# Editing a minibinder against an EVE domain-containing protein

Our target is a bacterial EVE domain-containing protein.

Target sequence: MTDTTQAYWIVVGSPGNFEKTRELGFTIQGLKSRHRKKAERMKPGDKIVYYITGRKAFAAVSTITSPYFESHDPIWKSADPKKDAEDYPFRVETKLDLALPDAEFIDAEPLARQMEYASKWPAANWTLAFQGNVHEINQSDFALIRAAIDARVATLAG

Starting binder sequence: MKLTREEMEEIHRLLYEDDIKDFDSVKEYLEFIVKHGDIPGLEFAKEQGWTEEEVVKFIEENFN

In silico complex, binder last:
Amino acid sequence: MTDTTQAYWIVVGSPGNFEKTRELGFTIQGLKSRHRKKAERMKPGDKIVYYITGRKAFAAVSTITSPYFESHDPIWKSADPKKDAEDYPFRVETKLDLALPDAEFIDAEPLARQMEYASKWPAANWTLAFQGNVHEINQSDFALIRAAIDARVATLAG
Amino acid sequence: MKLTREEMEEIHRLLYEDDIKDFDSVKEYLEFIVKHGDIPGLEFAKEQGWTEEEVVKFIEENFN
């Protein structure tokens, strides 16, 4: 059996929801109720990259450590008032790989132009690639984002 | 308006081909997004002159 089936996920969230995830130590991540099938495909060893709306930036990486489970404990909230009932019920356990301070998040626009996933979108409207709550990307796209985060961390370490 | 209809249709195709994967059928998907008002990219589409009805019709015609 090969372990080459690792998947890579972008989880998109508001600054407020990202703060909730950070307050929990990056130990859990929820997906909106519409994403049951994506949650079902998530598995231990998969990676999450966090994209922050409004900041238009990548903030952190974690590793999924469980299959999905359902919970309605209140953690994350939709910013859309029409979706007040959304409670992100499909959740996975995670562990933090790396997080950047708020001032150091990686601007996503230059990376979006290089990514196989995001470069399909018009340059003027690249943020449409990050609409929604969760997207699967390939290994090379993950590697581009991870390399940018690693370089920023190296700069911060001096 | 900056985008042509053809350009908007390509954006719609990109948005919905991934989003539909969370559902068992296009019919189920359409029922969900209309019922919950949860259509990806709808604000952008409206800025480009599309109505919600036009977006729903595009999805219905182009994914089944």

Every structure and binding outcome here is a computational prediction, and none comes from an experiment.

## Step 1: D22E and L30I

In this binder, D22E with L30I boosts predicted binding. In the first helix, D22 already hydrogen-bonds to target H35 and forms a salt bridge with target K38. Glutamate keeps both, gives up packing against target R34 and adds a hydrogen bond to the target's K37 backbone. Its extra reach may explain the gain, although L30I, away from the interface, could contribute. Both edits enter the template, our name for the best design so far.

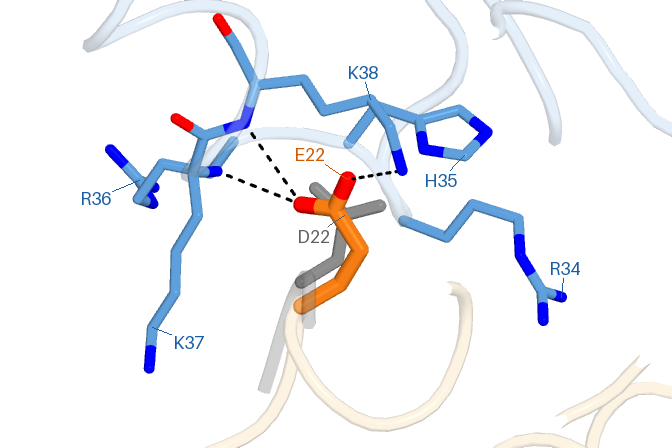
D22E beside target R34, H35, K37 and K38, with the old side chain gray, the new one orange and target residues blue. The close-ups each come from a single predicted structure, whose polar contacts are dashed; the description keeps to bonds found in a majority of the models.

## Step 2: K21L and D38P

We next evaluate K21L with D38P, which hurts predicted binding badly. Binder K21 only grazes target K37, but the binder's loop residue D38 forms salt bridges with target R34 and K83. Proline removes that charge and constrains the backbone. The variant cannot be placed reliably on the target, so this explanation remains an inference. We keep the template.

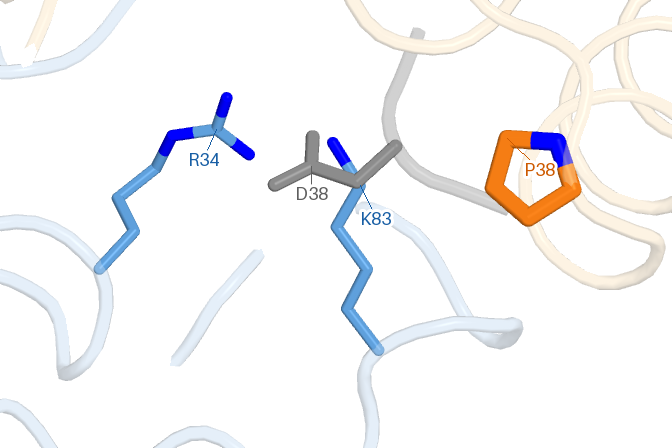
D38P, overlaid on the earlier design's pose, with target R34 and K83.

## Step 3: L3K and E54D

With L3K and E54D introduced, computed affinity holds about steady. Near the binder's N-terminus, lysine turns a glancing contact with target N125 into a hydrogen bond, while position 54 stays off the interface. Some packing on target L128 and Q131 disappears, perhaps offsetting the new bond. Neither edit is kept.

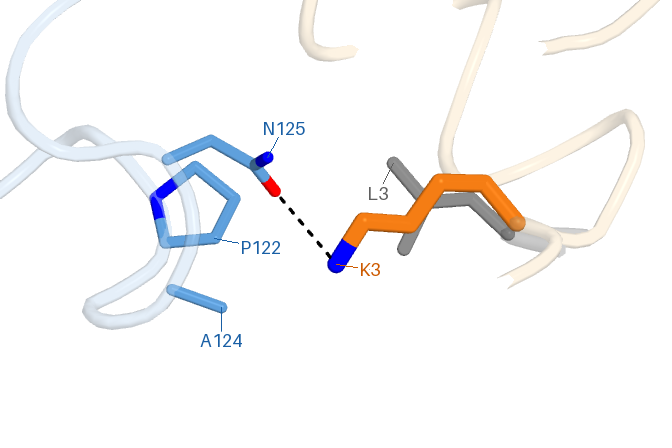
L3K near target P122, A124 and N125.

## Step 4: E22M and F23L

The E22M, F23L mutant is expected to bind far less avidly than the template. Methionine rests against target K37 and K38, but loses glutamate's salt bridge and hydrogen bonds. Next door, F23L gives up only faint contacts with target R34 and K37. The missing carboxylate is the likelier cause, and we discard both edits.

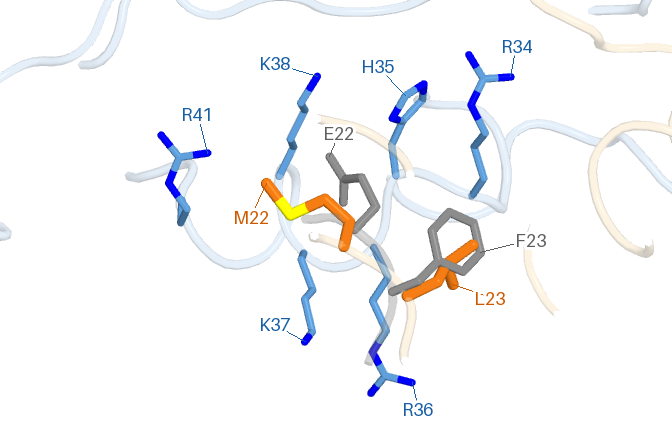
E22M and F23L with target R34 through K38 and R41.

## Step 5: H12L and I20V

Once H12L and I20V are made, the binder is predicted to grip the target more tightly than the template does. Both sit in the first helix, and neither holds a steady contact with the target before or after. The contacts do not explain this gain, and we cannot credit either edit alone. Both join the template.

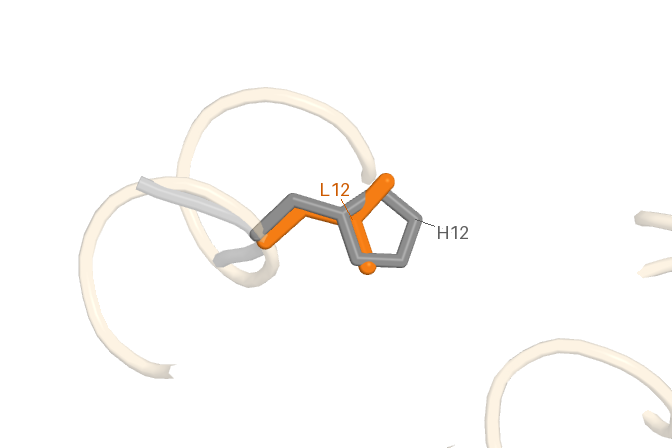
H12L, with no target residue close enough to be drawn.

## Step 6: L15I

A swap of isomers, L15I in the binder, leaves modelled binding essentially as is. From the first helix, leucine lies against target W121 and Q131, whereas isoleucine keeps only W121. This suggests that covering the tryptophan with a hydrophobic side chain is the main job here. The template retains leucine.

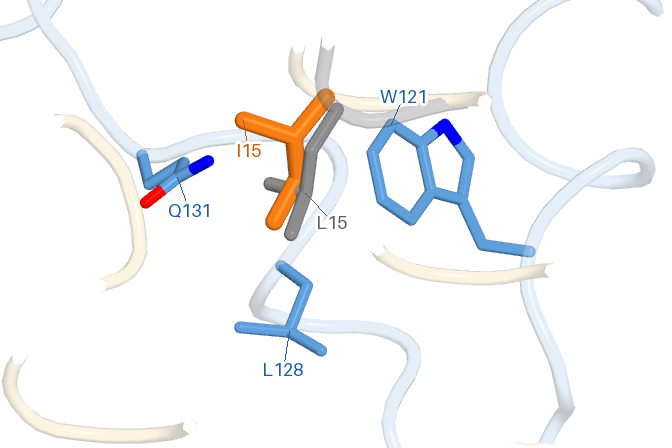
L15I with target W121, L128 and Q131.

## Step 7: I11K and L14F

In this binder, I11K with L14F sharply reduces predicted binding. Both lie in the first helix, where I11 meets target P122 and L128. Lysine instead leans on target W121 and hydrogen-bonds to the target's K120 backbone. Meanwhile, binder L14 covers both K120 and W121, and phenylalanine keeps only K120. Either loss of nonpolar packing could be responsible, and neither edit stays.

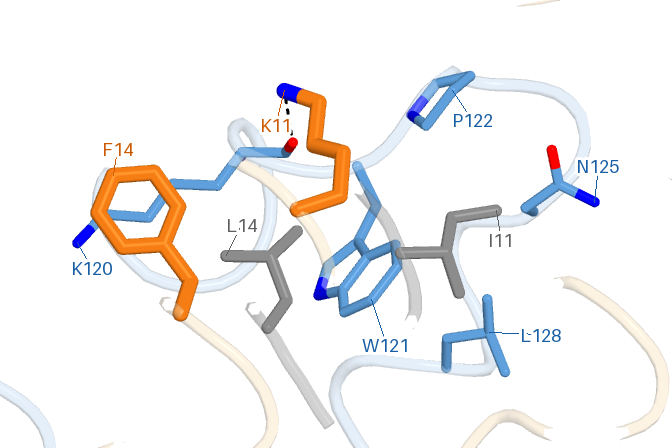
I11K and L14F among target K120, W121, P122 and L128.

## Step 8: I11F and D19Q

Now we evaluate I11F with D19Q, which greatly hurts computed binding. Phenylalanine adds bulk where isoleucine fits against target P122 and L128. Farther along the helix, glutamine removes the charge that pairs binder D19 with target R34. No trustworthy bound structure emerges, so crowding and lost attraction both remain possibilities. The template stands.

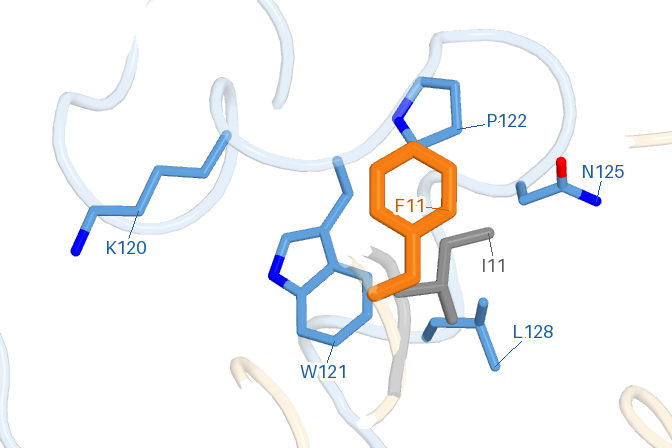
I11F with target W121, P122, N125 and L128.

## Step 9: E22K

With E22K introduced, predicted affinity falls steeply. Here we have a single edit, so we can assign the loss to binder position 22. Glutamate engages target H35, K37 and K38, and lysine brings a positive charge to that already basic patch. Repulsion and lost hydrogen bonds are the natural reading, although the variant has no dependable pose to inspect. We keep glutamate.

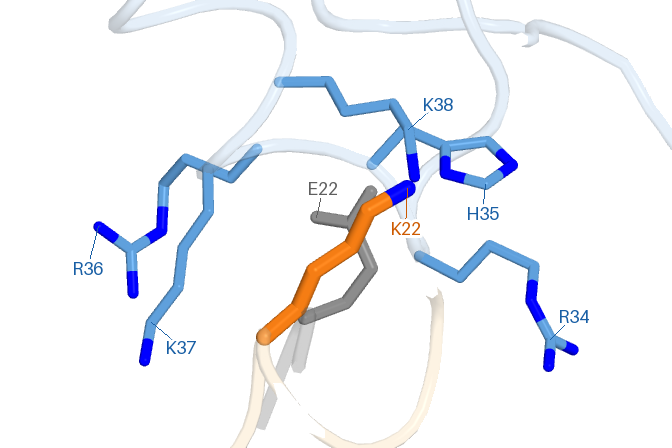
E22K, superimposed on the earlier design's pose, with target R34 through K38.

## Step 10: L14Y and E22T

The L14Y, E22T mutant is predicted to bind much less avidly than the template. Tyrosine preserves leucine's contacts with target K120 and W121. Threonine still touches target K37 and K38 but, being short and neutral, reproduces none of glutamate's polar bonds. Binder D19 picks up a salt bridge to target K38, apparently without making up the difference. We drop the pair.

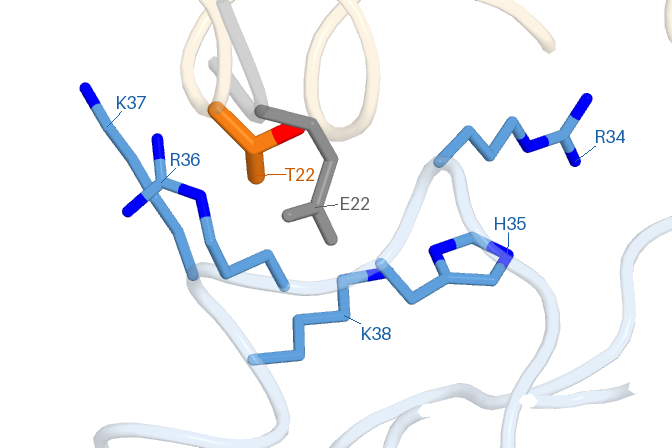
E22T facing target H35, K37 and K38.

## Step 11: L14D and F32Q

Once L14D and F32Q are made, the modelled grip is far looser than the template's. Aspartate still meets target K120 and W121, but puts a charge against the tryptophan ring. In the second helix, glutamine only brushes target R34, where phenylalanine makes proper contact. The salt bridge from binder D18 to target K38 also goes. Both edits plausibly cost hydrophobic packing, and both are set aside.

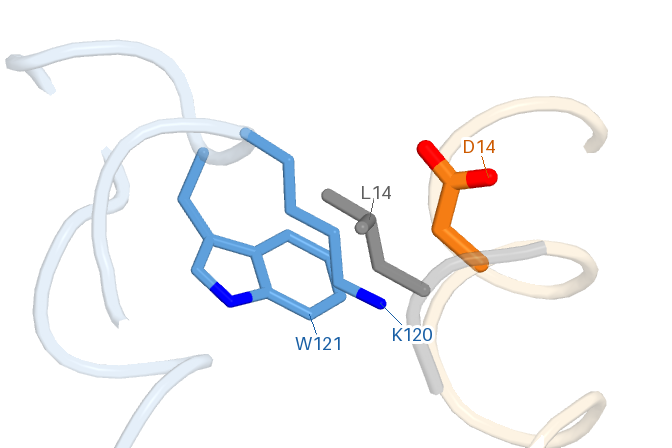
L14D next to target K120 and W121.

## Step 12: L14I and E22A

Two first-helix edits, L14I and E22A, greatly weaken predicted binding. Isoleucine keeps the contacts with target K120 and W121. Alanine touches only target K37, abandoning H35 and K38. Losing the carboxylate again looks costly, though we cannot clear isoleucine of blame. The template is unchanged.

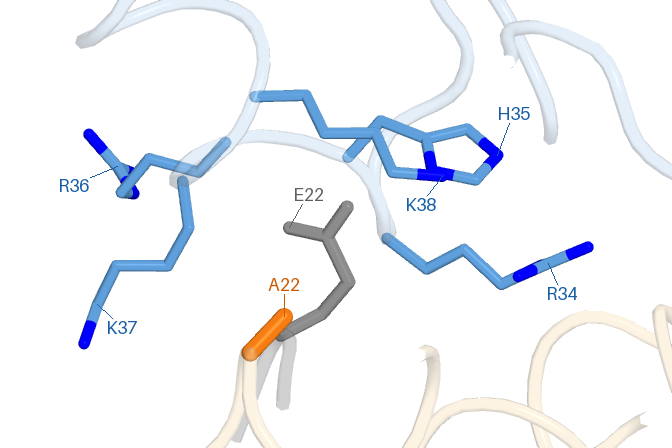
E22A alongside target H35, K37 and K38.

## Step 13: E22W and G37Y

In this binder, E22W with G37Y reduces computed binding. Tryptophan loses glutamate's polar bonds but spreads across target K37, K38 and R41. In a binder loop, tyrosine reaches target K82, where glycine merely skims K83. The added surface may explain why this loss is milder than with the other replacements of E22. Still, we keep neither edit.

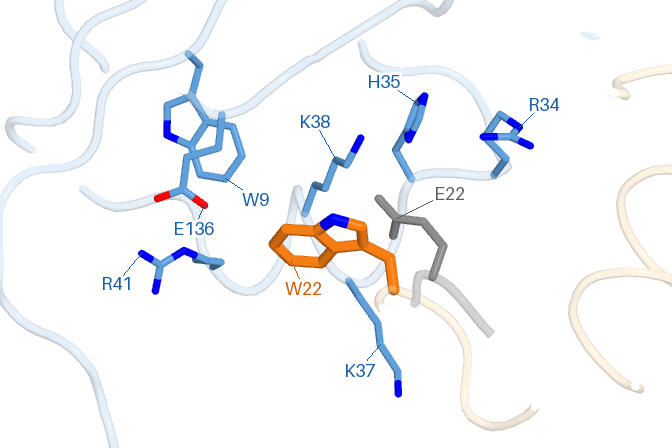
E22W with target H35, K37, K38 and R41.

## Step 14: L15Y and D18A

We evaluate L15Y with D18A, which hurts predicted binding severely. Tyrosine keeps leucine's contacts and adds hydrogen bonds to target Q131 and the L128 backbone. Alanine, however, loses the salt bridge to target K38, and binder E22 lets go of target H35. Damage at the basic patch may outweigh the new bonds, or the larger ring may shift the helix. Both edits are dropped.

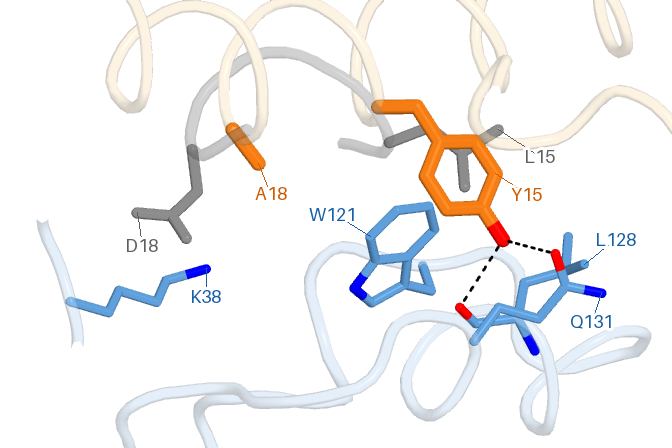
L15Y and D18A with target K38, W121, L128 and Q131.

## Step 15: L14W and F32D

With L14W and F32D introduced, modelled affinity drops a long way. Tryptophan, like leucine, lies on target K120 and W121. Aspartate exchanges phenylalanine's packing on target R34 for a salt bridge, while binder D19 switches from that arginine to target K38. Perhaps the new acid just displaces an existing partner, or tryptophan fits poorly. We stay with the template.

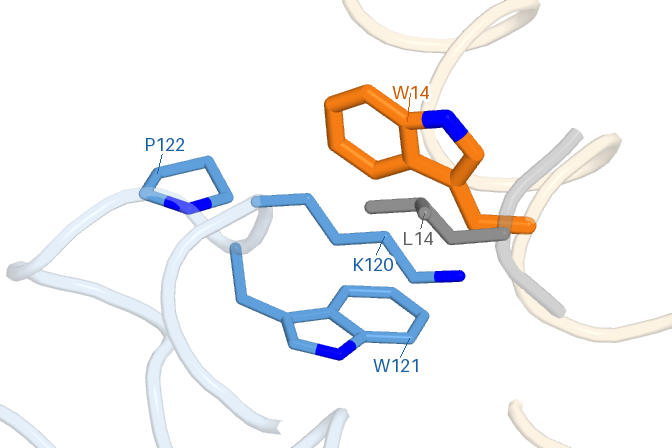
L14W beside target K120, W121 and P122.

## Step 16: D19M and K21Q

The D19M, K21Q mutant is expected to bind far more weakly than the template. Methionine cannot maintain the salt bridge with target R34. Glutamine, replacing a lysine that hardly reaches the target, gains contact with target K38 and a hydrogen bond to R41. As in step 8, a large loss accompanies neutralizing binder D19, which suggests that its charge matters, though neither step isolates it. We discard the pair.

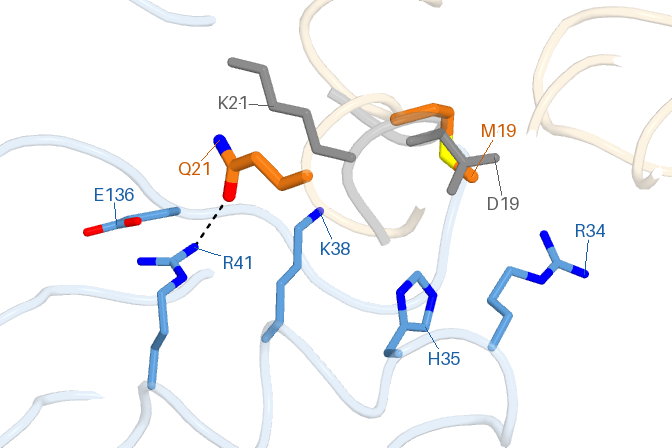
K21Q and D19M with target R34, H35, K38 and R41.

## Step 17: D18P and P40Y

Once D18P and P40Y are made, the binder is predicted to hold the target more loosely than the template does. Tyrosine turns a marginal loop contact into packing on target R34, Q131 and G132, with a hydrogen bond to R34. But proline removes the salt bridge to target K38 and may distort the first helix, which could outweigh those additions. Neither edit goes forward.

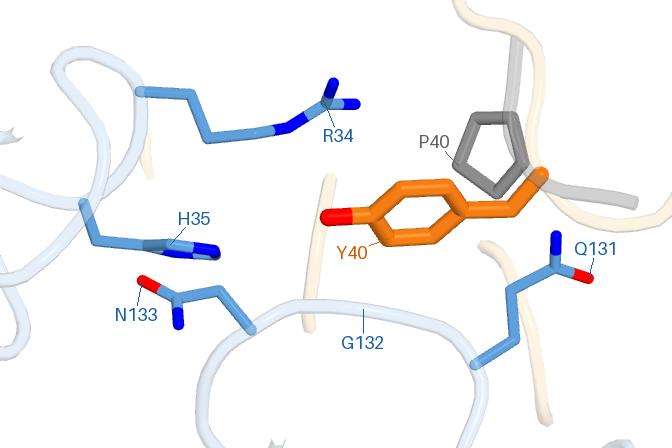
P40Y near target R34, Q131 and G132.

## Step 18: L3Y

An aromatic substitution, L3Y in the binder, strengthens predicted binding. Leucine scarcely reaches target N125, whereas tyrosine hydrogen-bonds to it and lies against both N125 and P122. Binder I11 loses its contact with target L128. Recall that lysine also makes a bond to N125 in step 3, with no net gain, so the ring's packing may be the difference. L3Y enters the template.

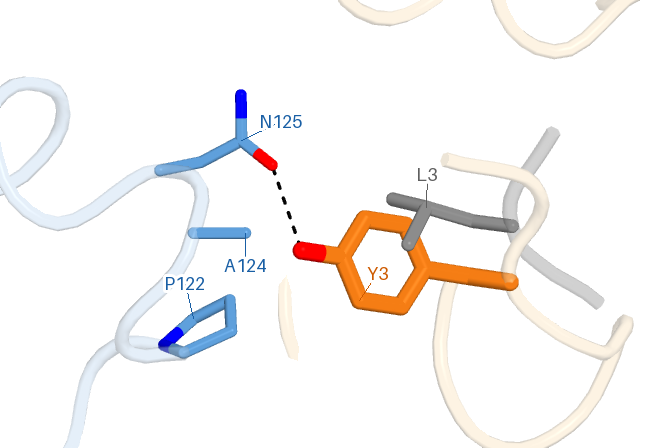
L3Y with target P122, A124 and N125.

## Step 19: I11V and P40N

In this binder, I11V with P40N reduces predicted binding. Valine keeps target P122 and adds W121, while asparagine, like proline, only skirts target R34 and Q131. The contacts offer no clear explanation, though a smaller hydrophobic side chain or a floppier loop could be costly. We keep the template.

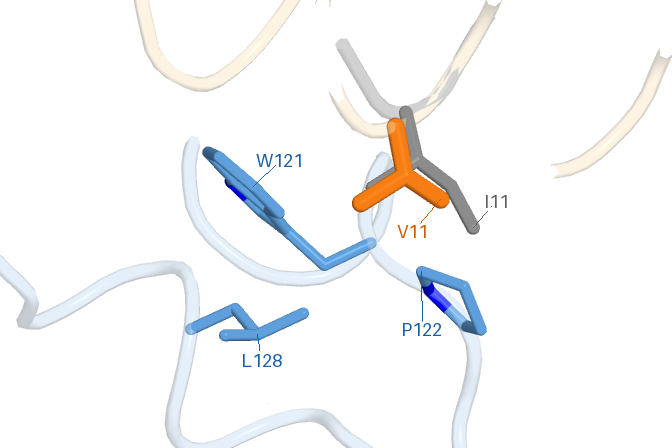
I11V among target W121, P122 and L128.

## What this target wants from a binder

Our best design comes from step 18 and carries L3Y, H12L, I20V, D22E and L30I. It is predicted to bind far better than the starting design, with a confidently modelled interface.

Final binder sequence: MKYTREEMEEILRLLYEDDVKEFDSVKEYIEFIVKHGDIPGLEFAKEQGWTEEEVVKFIEENFN

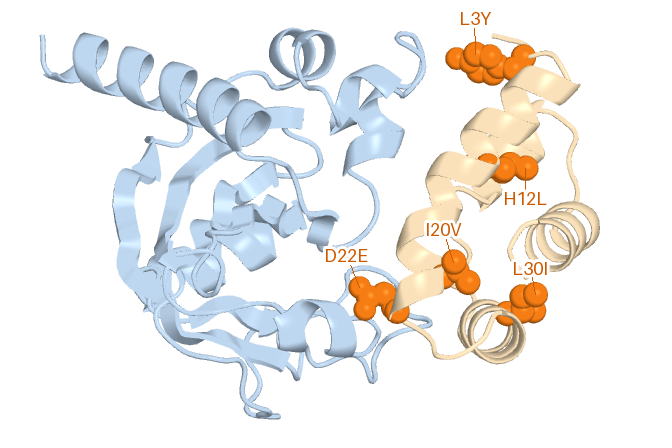
The whole final complex, with the target pale blue, the binder pale orange and side chains that differ from the start as orange spheres.

The predictions favor acidic side chains facing the target's basic patch. Binder E22 has the clearest support, engaging target H35, K37 and K38. Around it, binder D18, D19 and D24 pair with target K38, R34 and K37 respectively, and binder D38 bridges target R34 and K83.

They also favor hydrophobic packing along the target's K120 to L128 stretch, supplied by aliphatic residues at binder positions 11, 14 and 15, by F44, and by a tyrosine at position 3 that also hydrogen-bonds. Binder F32 adds an aromatic face against target R34. Leucine is the safest choice at 14, though every alternative comes paired with another edit.

Finally, the predictions argue against reversing the charge at binder position 22 and, less directly, against removing the acids at 18, 19, 22 or 38, or making 11, 14 or 32 polar. In these models, new contacts elsewhere never make up for losing one of those acids.